The target is a cupin domain-containing protein from Bacillaceae, and the binder is a nanobody, numbered sequentially along its chain.

Target sequence: MENIFNLQELMNKFKGSEHSYNEFFNTSSMSVGIYELKAGEIDTQQPHTEDELYFIISGESQMFVGENHFTVKDGSFVFVEKNVKHQFYDIKKDLTVIVIFSPAEYTLAK

Starting nanobody, the first reference: QVQLQESGGGLVQPGGSLRLSCAASGDISGINIVGWYRQAPGHQRELVAVKYGDYASDYTESVKGRFTISRDNARKMVYLQMNSLKPEDTAVYYCNAIRNDSPSLKEPPDKYWGQGTQVTVSS

Co-folded model of the target and the binder:
Amino acid sequence: MENIFNLQELMNKFKGSEHSYNEFFNTSSMSVGIYELKAGEIDTQQPHTEDELYFIISGESQMFVGENHFTVKDGSFVFVEKNVKHQFYDIKKDLTVIVIFSPAEYTLAK
Amino acid sequence: QVQLQESGGGLVQPGGSLRLSCAASGDISGINIVGWYRQAPGHQRELVAVKYGDYASDYTESVKGRFTISRDNARKMVYLQMNSLKPEDTAVYYCNAIRNDSPSLKEPPDKYWGQGTQVTVSS
């Protein structure tokens, strides 16, 4: 398992991927990936069974987490508790987002 | 399987109104995002409106303030109310539904489309 990752190298590696979300780190206690959405795109995600921390590397959009609505932009951190509905919407600038799950994504799913 | 059927298209004069309806049938459990797209001849299909459950609705800039998406879950219907119609709104309008049953970002959603209904705005 690698201990150091470079963002630009990861983004180059995932360039042309069919998927909006590309995981690059996974252990029993956490997983981390890059989530990318284009301006005007629909975010199709569902509530996750794990707690999440989002970090907006770049972009601008609206987001809801439960009943709370707010703007996200470069440098925003967003915490989403497990099983809470959330979506990016009204994406004005392409989003590049780091998503950290604890525990690893899909660990608690049945 | 989810099946979508649009209705309510037609010919209307500029400034007029139309209400498009989309009836959903089959296994609609897990449908949490619904929307309307349109495609004019020689153009790509474009998003018009999207509704994320009861949490948010969003619209392409050219229709903001004129179009309203709504959903009636009891009747399994999605609507697009189109007011102050312009010739530029002429297109085939498609209902769209998205099911994502997976809590994993690694799994793609299922997307369903209707067959389309023509809206023509002409004097």

Every structure and binding effect described here is computed rather than measured, so even the plausible ones are only predictions.

Suppose you only have budget for mutants that improve binding. Does K111Y, a substitution late in CDR3, qualify? It qualifies; predicted binding goes up, and Y111 joins the reference. K111 has no steady contact with the target, and Y111 adds only a light touch on the target's T44. Elsewhere, the backbone of the binder's N100 gains an H-bond to Q46. Trading a charged side chain for an aromatic one may suit this edge of the interface, but the contacts are too slight to explain the gain fully.

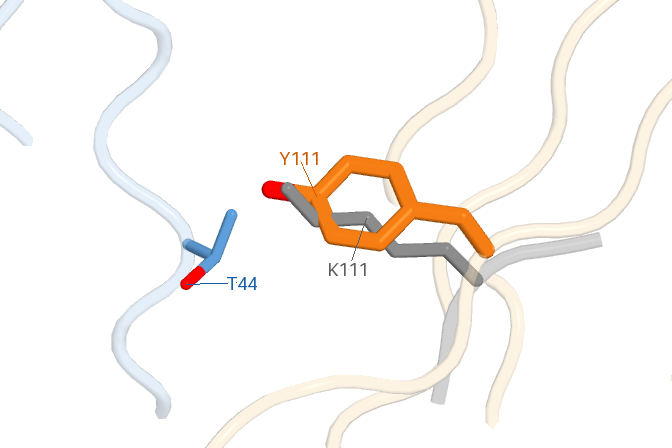
Close-up of K111Y near target residue T44, with the old side chain in gray, the new one in orange and the target in blue. Only one of the repeated predictions is pictured each time, with dashes for its possible hydrogen bonds; some don't hold up in repeat predictions, and the text doesn't count them.

True or false: relative to the reference, a mutant combining N32L in CDR1, Y55H and A56G in CDR2, and L105F in CDR3 would favor binding to the target? False; it is predicted to disfavor binding, by a wide margin, and the reference stays as it was. L32 gains packing on Q46, and H55 keeps F64 and the backbone H-bond to H69 while its side chain H-bonds to the backbone of G66. Against that, H55 loses its packing on K85, G56 gives up A56's contacts with F64 and Y89, and F105 no longer reaches V99. Glycine has no side chain to fill the space alanine filled, which may contribute, but four substitutions arrive together and none can be singled out.

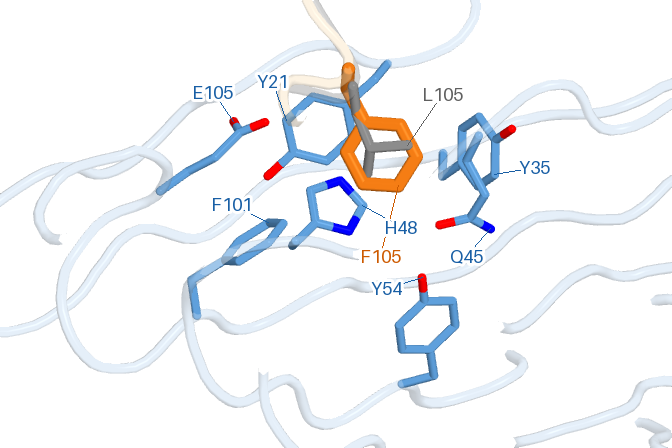
Close-up of L105F with target residues Y21, Y35, Q45, H48, Y54, F101 and E105.

Would you tell me whether I98Y, S102G, P103Y and L105V, all in CDR3, together improve the affinity of this binder? No, predicted affinity drops sharply, and the reference is kept. In the reference, I98 packs on I42 and T44, S102 sits lightly against Q46, P103 packs on T49 and Y106, and L105 fills a pocket lined by Y21, Y35, Q45, H48, V99 and F101. The backbones of P103 and L105 also H-bond to H48 and E105. For the mutant, the model settles on no reliable binding arrangement, so there are no new contacts to read. Valine is smaller than leucine and may fill that pocket less well, but this mutant cannot separate that from the other three changes.

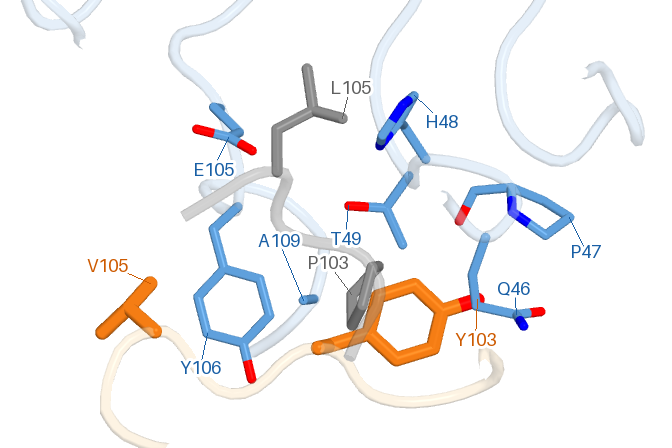
Close-up of L105V and P103Y, with the mutant laid onto the reference's pose, near target residues Q46, P47, H48, T49, E105, Y106 and A109.

Back to the budget: does a mutant with N32W and I33W in CDR1, plus P103L and P109E in CDR3, earn a place? It doesn't; predicted binding falls a long way, and the reference is unchanged. Before the change, N32 only grazes K85, I33 and P109 both pack on T44, and P103 packs on T49 and Y106 while its backbone H-bonds to H48. Afterwards the model gives no trustworthy placement. Two bulky tryptophans side by side may be more than this part of the interface can hold, though the blame cannot be divided among the four.

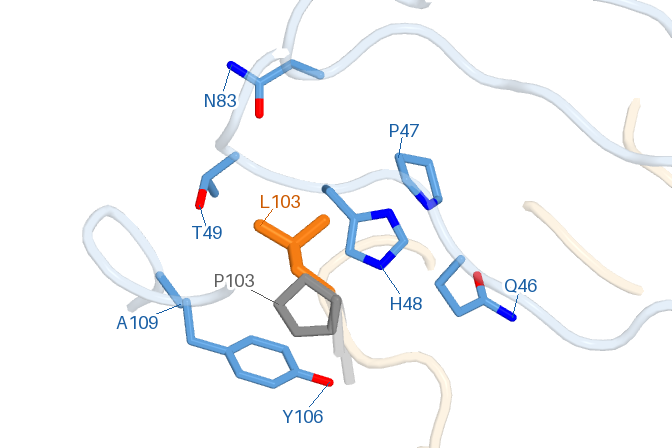
Close-up of P103L with target residues Q46, P47, H48, T49, N83, Y106 and A109.

True or false: L105M on its own, in the middle of CDR3, would favor binding? False; binding is predicted to be essentially unaffected, so the reference keeps L105. M105 still packs on Y21, Y35, H48 and F101, and its backbone still H-bonds to E105; only the contacts with Q45 and V99 go. Methionine is about as large and as greasy as leucine, which probably explains why the pocket accepts either.

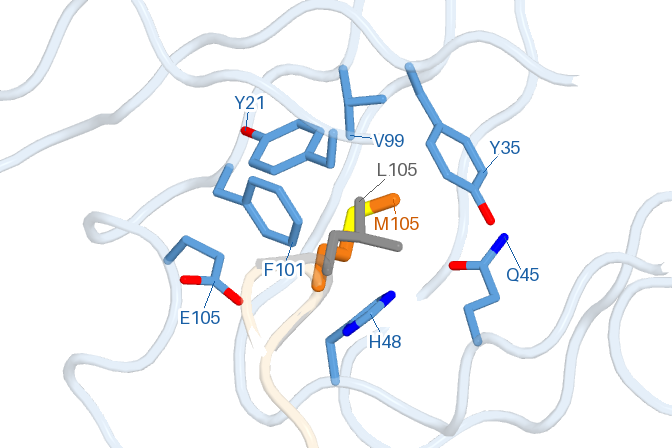
Close-up of L105M with target residues Y21, Y35, Q45, H48, V99, F101 and E105.

And I33R, in CDR1: does it improve the affinity of this binder? No, predicted affinity drops steeply, and the reference stands. I33 packs on T44. With R33, the modelled complex has no dependable arrangement, so the arginine's own contacts are unknown. The likely problem is a large positive charge where a compact hydrophobic side chain used to sit.

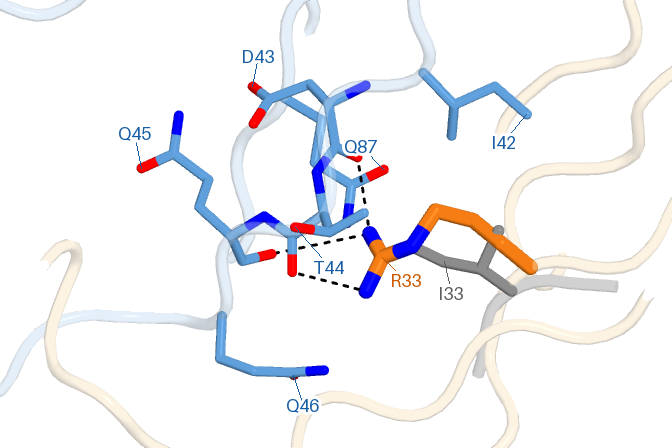
Close-up of I33R with target residues I42, D43, T44, Q45, Q46 and Q87.

Would you spend the budget on a mutant combining S57T in CDR2 with L105M, E107D and P108E in CDR3? It qualifies; predicted binding improves, and all four substitutions enter the reference. T57 and D107, like the residues they replace, make no steady contact. M105 behaves as it does alone, where it changes little. The new feature is E108, which packs on H19 and H-bonds to it, whereas P108 touches nothing steadily. There are losses too: a salt bridge from K64 to D90 and the backbone H-bond from N100 to Q46. A polar, acidic side chain beside a histidine is a reasonable source of the gain, but the set does not prove it.

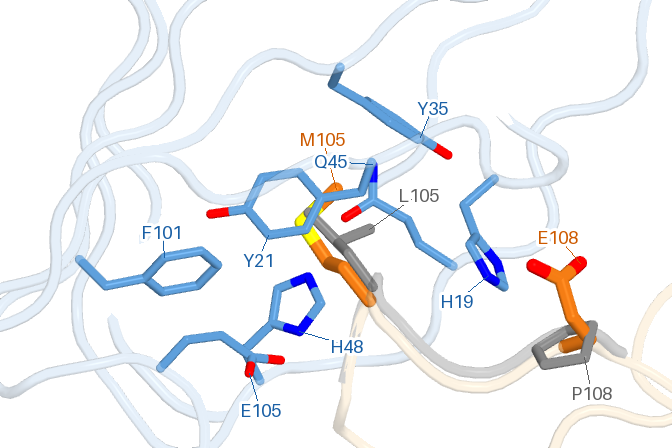
Close-up of L105M and P108E with target residues H19, Y21, Y35, Q45, H48, F101 and E105.

True or false: I98T, near the start of CDR3, would favor binding over this new reference? False; binding is predicted to hold steady, so I98 stays. I98 packs on I42 and T44, while the smaller, more polar T98 keeps only T44. I33 and Y52 also let go of I42. In return, the side chain of Y52 H-bonds to the backbone of D43, and Y111 packs on T44. These gains may offset the lost hydrophobic contact.

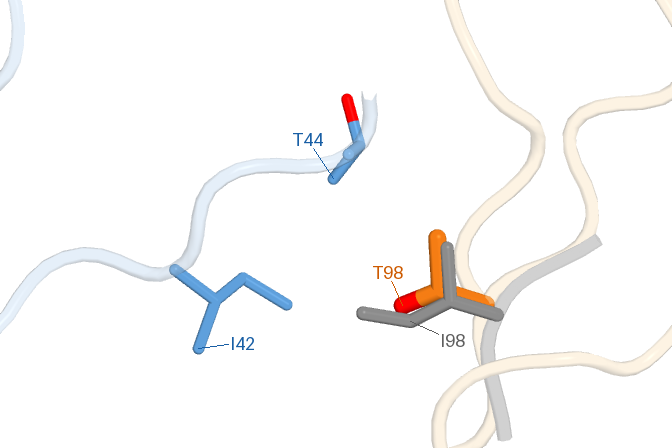
Close-up of I98T with target residues I42 and T44.

Does I33V, a gentler change in CDR1, raise the affinity? No, predicted affinity is steady, and I33 remains. V33 keeps its packing on I42 but loses T44. Around it, the N32 side chain gains an H-bond to the backbone of T44, the N100 backbone regains one to Q46 and M105 reaches V99, while D58 loses its H-bond to the backbone of D90. Valine is only slightly smaller than isoleucine and just as hydrophobic, which fits the small effect.

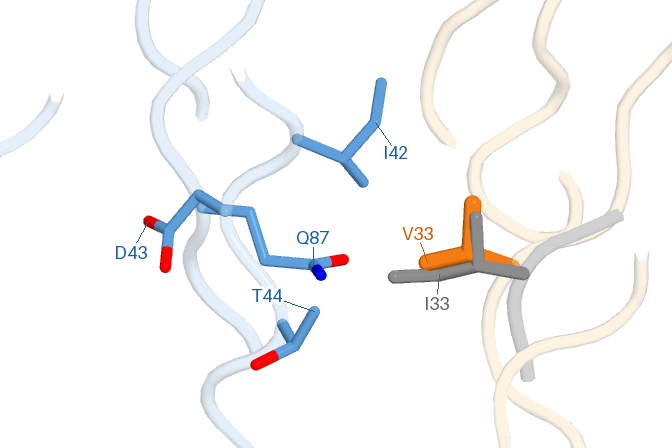
Close-up of I33V with target residues I42, D43, T44 and Q87.

If only improvements get funded, does I33Y make the list? It doesn't; predicted binding goes down, and the reference holds. This one is instructive, because Y33 gains many contacts: it packs on T44 and Q87, and its side chain H-bonds to Q46, K85, Q87 and the backbone of Q45. Yet it gives up I42, while Y52 loses F64 and Y55 loses G66. The larger, more polar side chain probably costs more hydrophobic packing than its H-bonds repay.

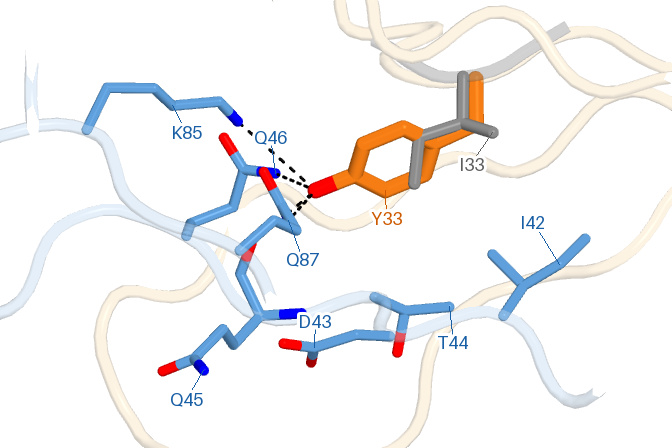
Close-up of I33Y with target residues I42, D43, T44, Q45, Q46, K85 and Q87.

True or false: E108T, in CDR3, would favor binding? False; the prediction is no real change, and E108 is retained. T108 only brushes H19, losing both the packing and the H-bond that E108 makes, while M105 picks up V99. So the contact with H19 appears to matter less than it looks, and the earlier gain from the four-substitution mutant cannot simply be credited to E108.

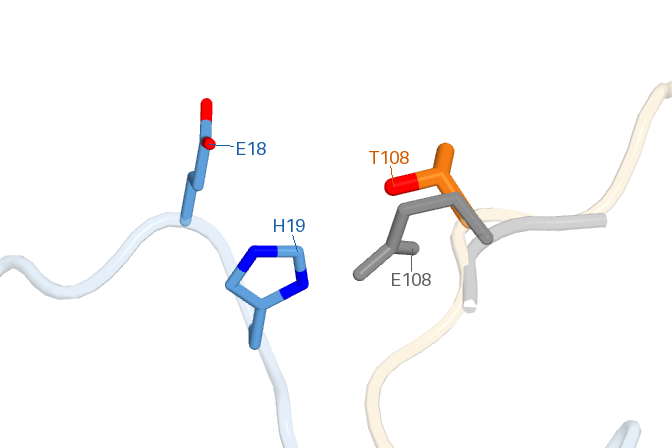
Close-up of E108T with target residues E18 and H19.

What about S102G, also in CDR3: is the binder's affinity any better for it? No, predicted affinity drops, and S102 stays. Both residues make the same faint contact with Q46, and the mutant even gains a backbone H-bond from N100 to Q46 and packing of M105 on V99. The contacts therefore do not explain the loss.

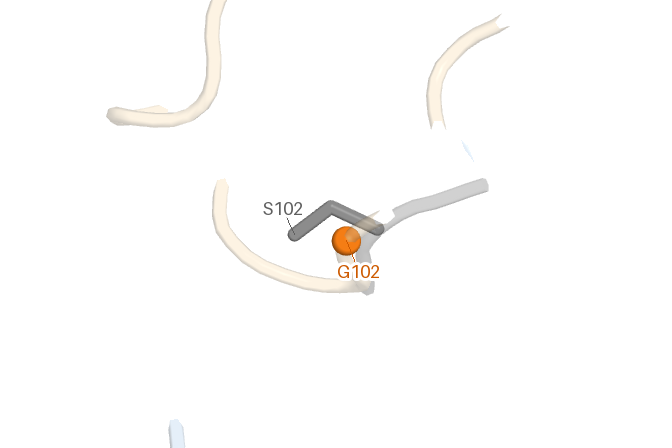
Close-up of S102G, with no target residue near enough to be drawn.

Does Y52K, in CDR2, deserve a share of the budget? It doesn't; predicted binding falls severely, and the reference keeps Y52. Y52 packs on I42, F64, Q87 and Y89. K52 holds on to Q87 alone, by packing and an H-bond. Neighbors suffer as well: Y55 loses G66 and its backbone H-bond to H69, and A56 loses Y89. A charged, non-aromatic side chain is likely a poor substitute on this largely hydrophobic patch.

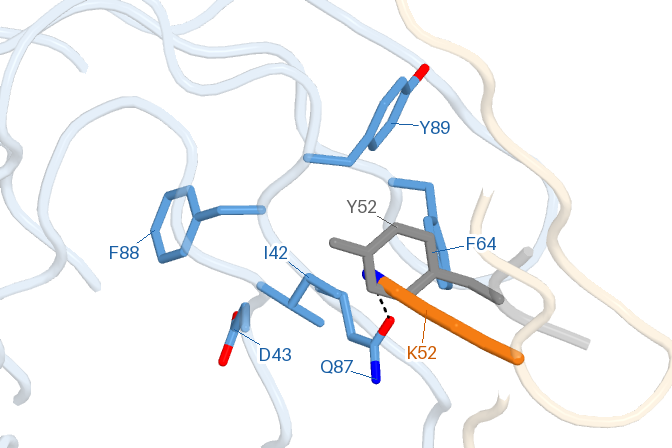
Close-up of Y52K with target residues I42, F64, Q87, F88, Y89 and D43.

True or false: I33L in CDR1, Y55N in CDR2, and S102T and P109E in CDR3 would together favor binding? False; the mutant is predicted to bind less well, and the reference does not change. L33 merely skims I42 and T44, where I33 packs firmly. N55 keeps F64 and the backbone H-bond to H69, and its side chain H-bonds to the backbone of G66, but it loses K85. T102 is as faint a neighbor of Q46 as S102, and E109 adds an H-bond to T44. Nearby, P103 swaps its backbone H-bond from H48 to Y106 and N100 no longer packs on Q46. Weaker hydrophobic packing at position 33 may matter, but the four effects cannot be untangled.

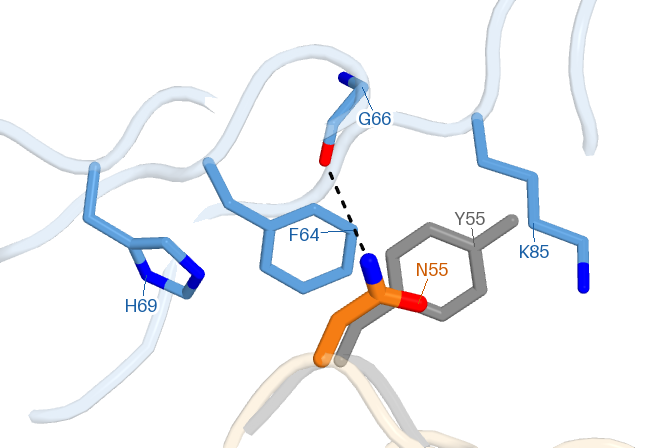
Close-up of Y55N with target residues F64, G66, H69 and K85.

Can you say whether N100Y, in CDR3, helps affinity? It doesn't; predicted affinity drops, and N100 is kept. The N100 side chain H-bonds to the backbone of T44 and packs on Q46. Y100 packs on T44, Q45 and Q46 but loses that H-bond, and both I33 and Y52 lose I42. Added bulk seems not to make up for the lost polar contact and the disturbed neighbors.

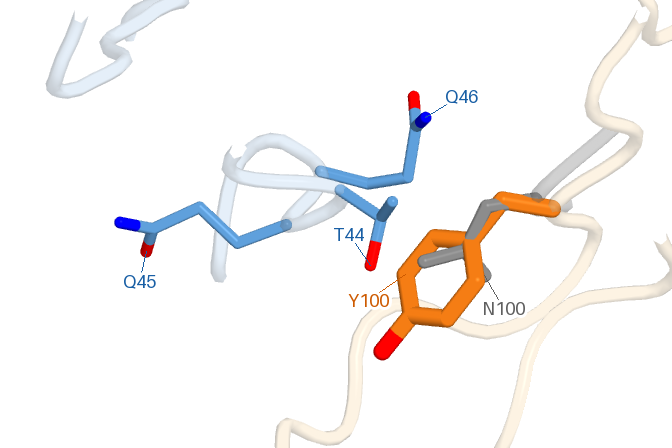
Close-up of N100Y with target residues T44, Q45 and Q46.

One more for the budget: does D58V, in CDR2, qualify? It qualifies; predicted binding goes up, and V58 becomes part of the reference. D58 packs on D90 and its side chain H-bonds to that residue's backbone, but it also brings one negative charge close to another. V58 gives up the H-bond, still packs on D90 and adds Y89. Removing the like-charge clash and offering a hydrophobic side chain to Y89 probably outweighs the lost H-bond, along with Y52's lost packing on F64.

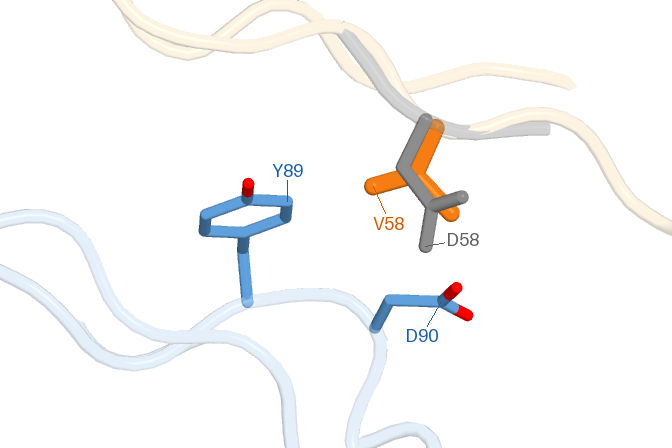
Close-up of D58V with target residues Y89 and D90.

True or false: Y55I, in CDR2, would favor binding? False; it is predicted to disfavor binding, and Y55 stays. I55 still packs on F64 and K85, but its backbone no longer H-bonds to H69. Nearby, N32 loses Q46 and A56 loses F64. Isoleucine is hydrophobic but not aromatic, and it seems unable to hold this part of CDR2 in place as tyrosine does.

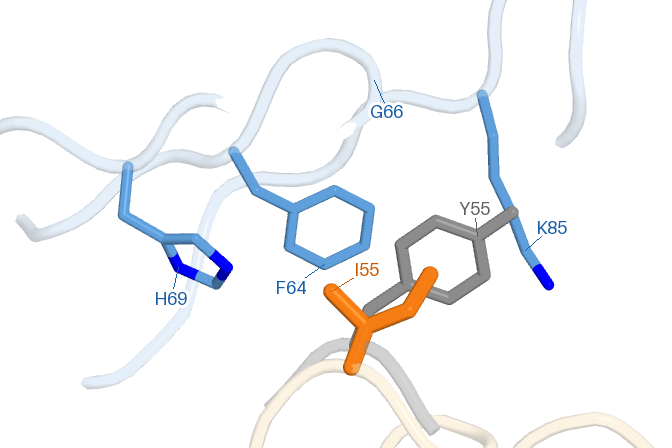
Close-up of Y55I with target residues F64, G66, H69 and K85.

The best design overall is therefore the mutant that introduced D58V. It carries S57T, D58V, L105M, E107D, P108E and K111Y, and is predicted to bind far better than the starting nanobody.

Final nanobody: QVQLQESGGGLVQPGGSLRLSCAASGDISGINIVGWYRQAPGHQRELVAVKYGDYATVYTESVKGRFTISRDNARKMVYLQMNSLKPEDTAVYYCNAIRNDSPSMKDEPDYYWGQGTQVTVSS

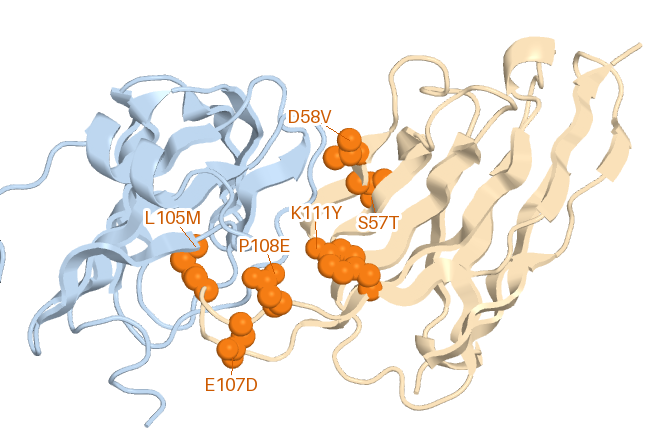
The whole final complex, with the target in pale blue, the binder in pale orange and the side chains that differ from the start as orange spheres.

So what does this target want from a binder? The predictions favor a hydrophobic center. Position 33 wants a compact, greasy side chain facing I42 and T44: isoleucine and valine do equally well, tyrosine is worse and arginine far worse, while tryptophan and leucine appear only in losing combinations. Position 98 is more forgiving, since threonine matches isoleucine there. Position 105 wants a flexible hydrophobic side chain in the pocket formed by Y21, Y35, H48 and F101; leucine and methionine are interchangeable, while phenylalanine and valine remain unresolved because they were never tried alone.

In CDR2, the predictions favor tyrosine at 52, against I42 and Y89, and at 55, against F64 and K85. Lysine at 52 is especially costly, and isoleucine at 55 also loses. Position 58 favors valine over aspartate, a reminder to avoid negative charge next to D90.

In CDR3, N100 is worth keeping for its side-chain H-bond to the backbone of T44, and S102 is better than glycine for reasons the contacts do not show. Tyrosine is favored over lysine at 111. E108 meets H19, but threonine does as well, so that contact looks optional. P103, S104 and K106 also make contacts in the final model, the last through a salt bridge with E23, but none was tested by itself.

The broader lesson is to count what a substitution takes away as well as what it adds. I33Y gains H-bonds and is still predicted to lose, while D58V gives one up and is predicted to win.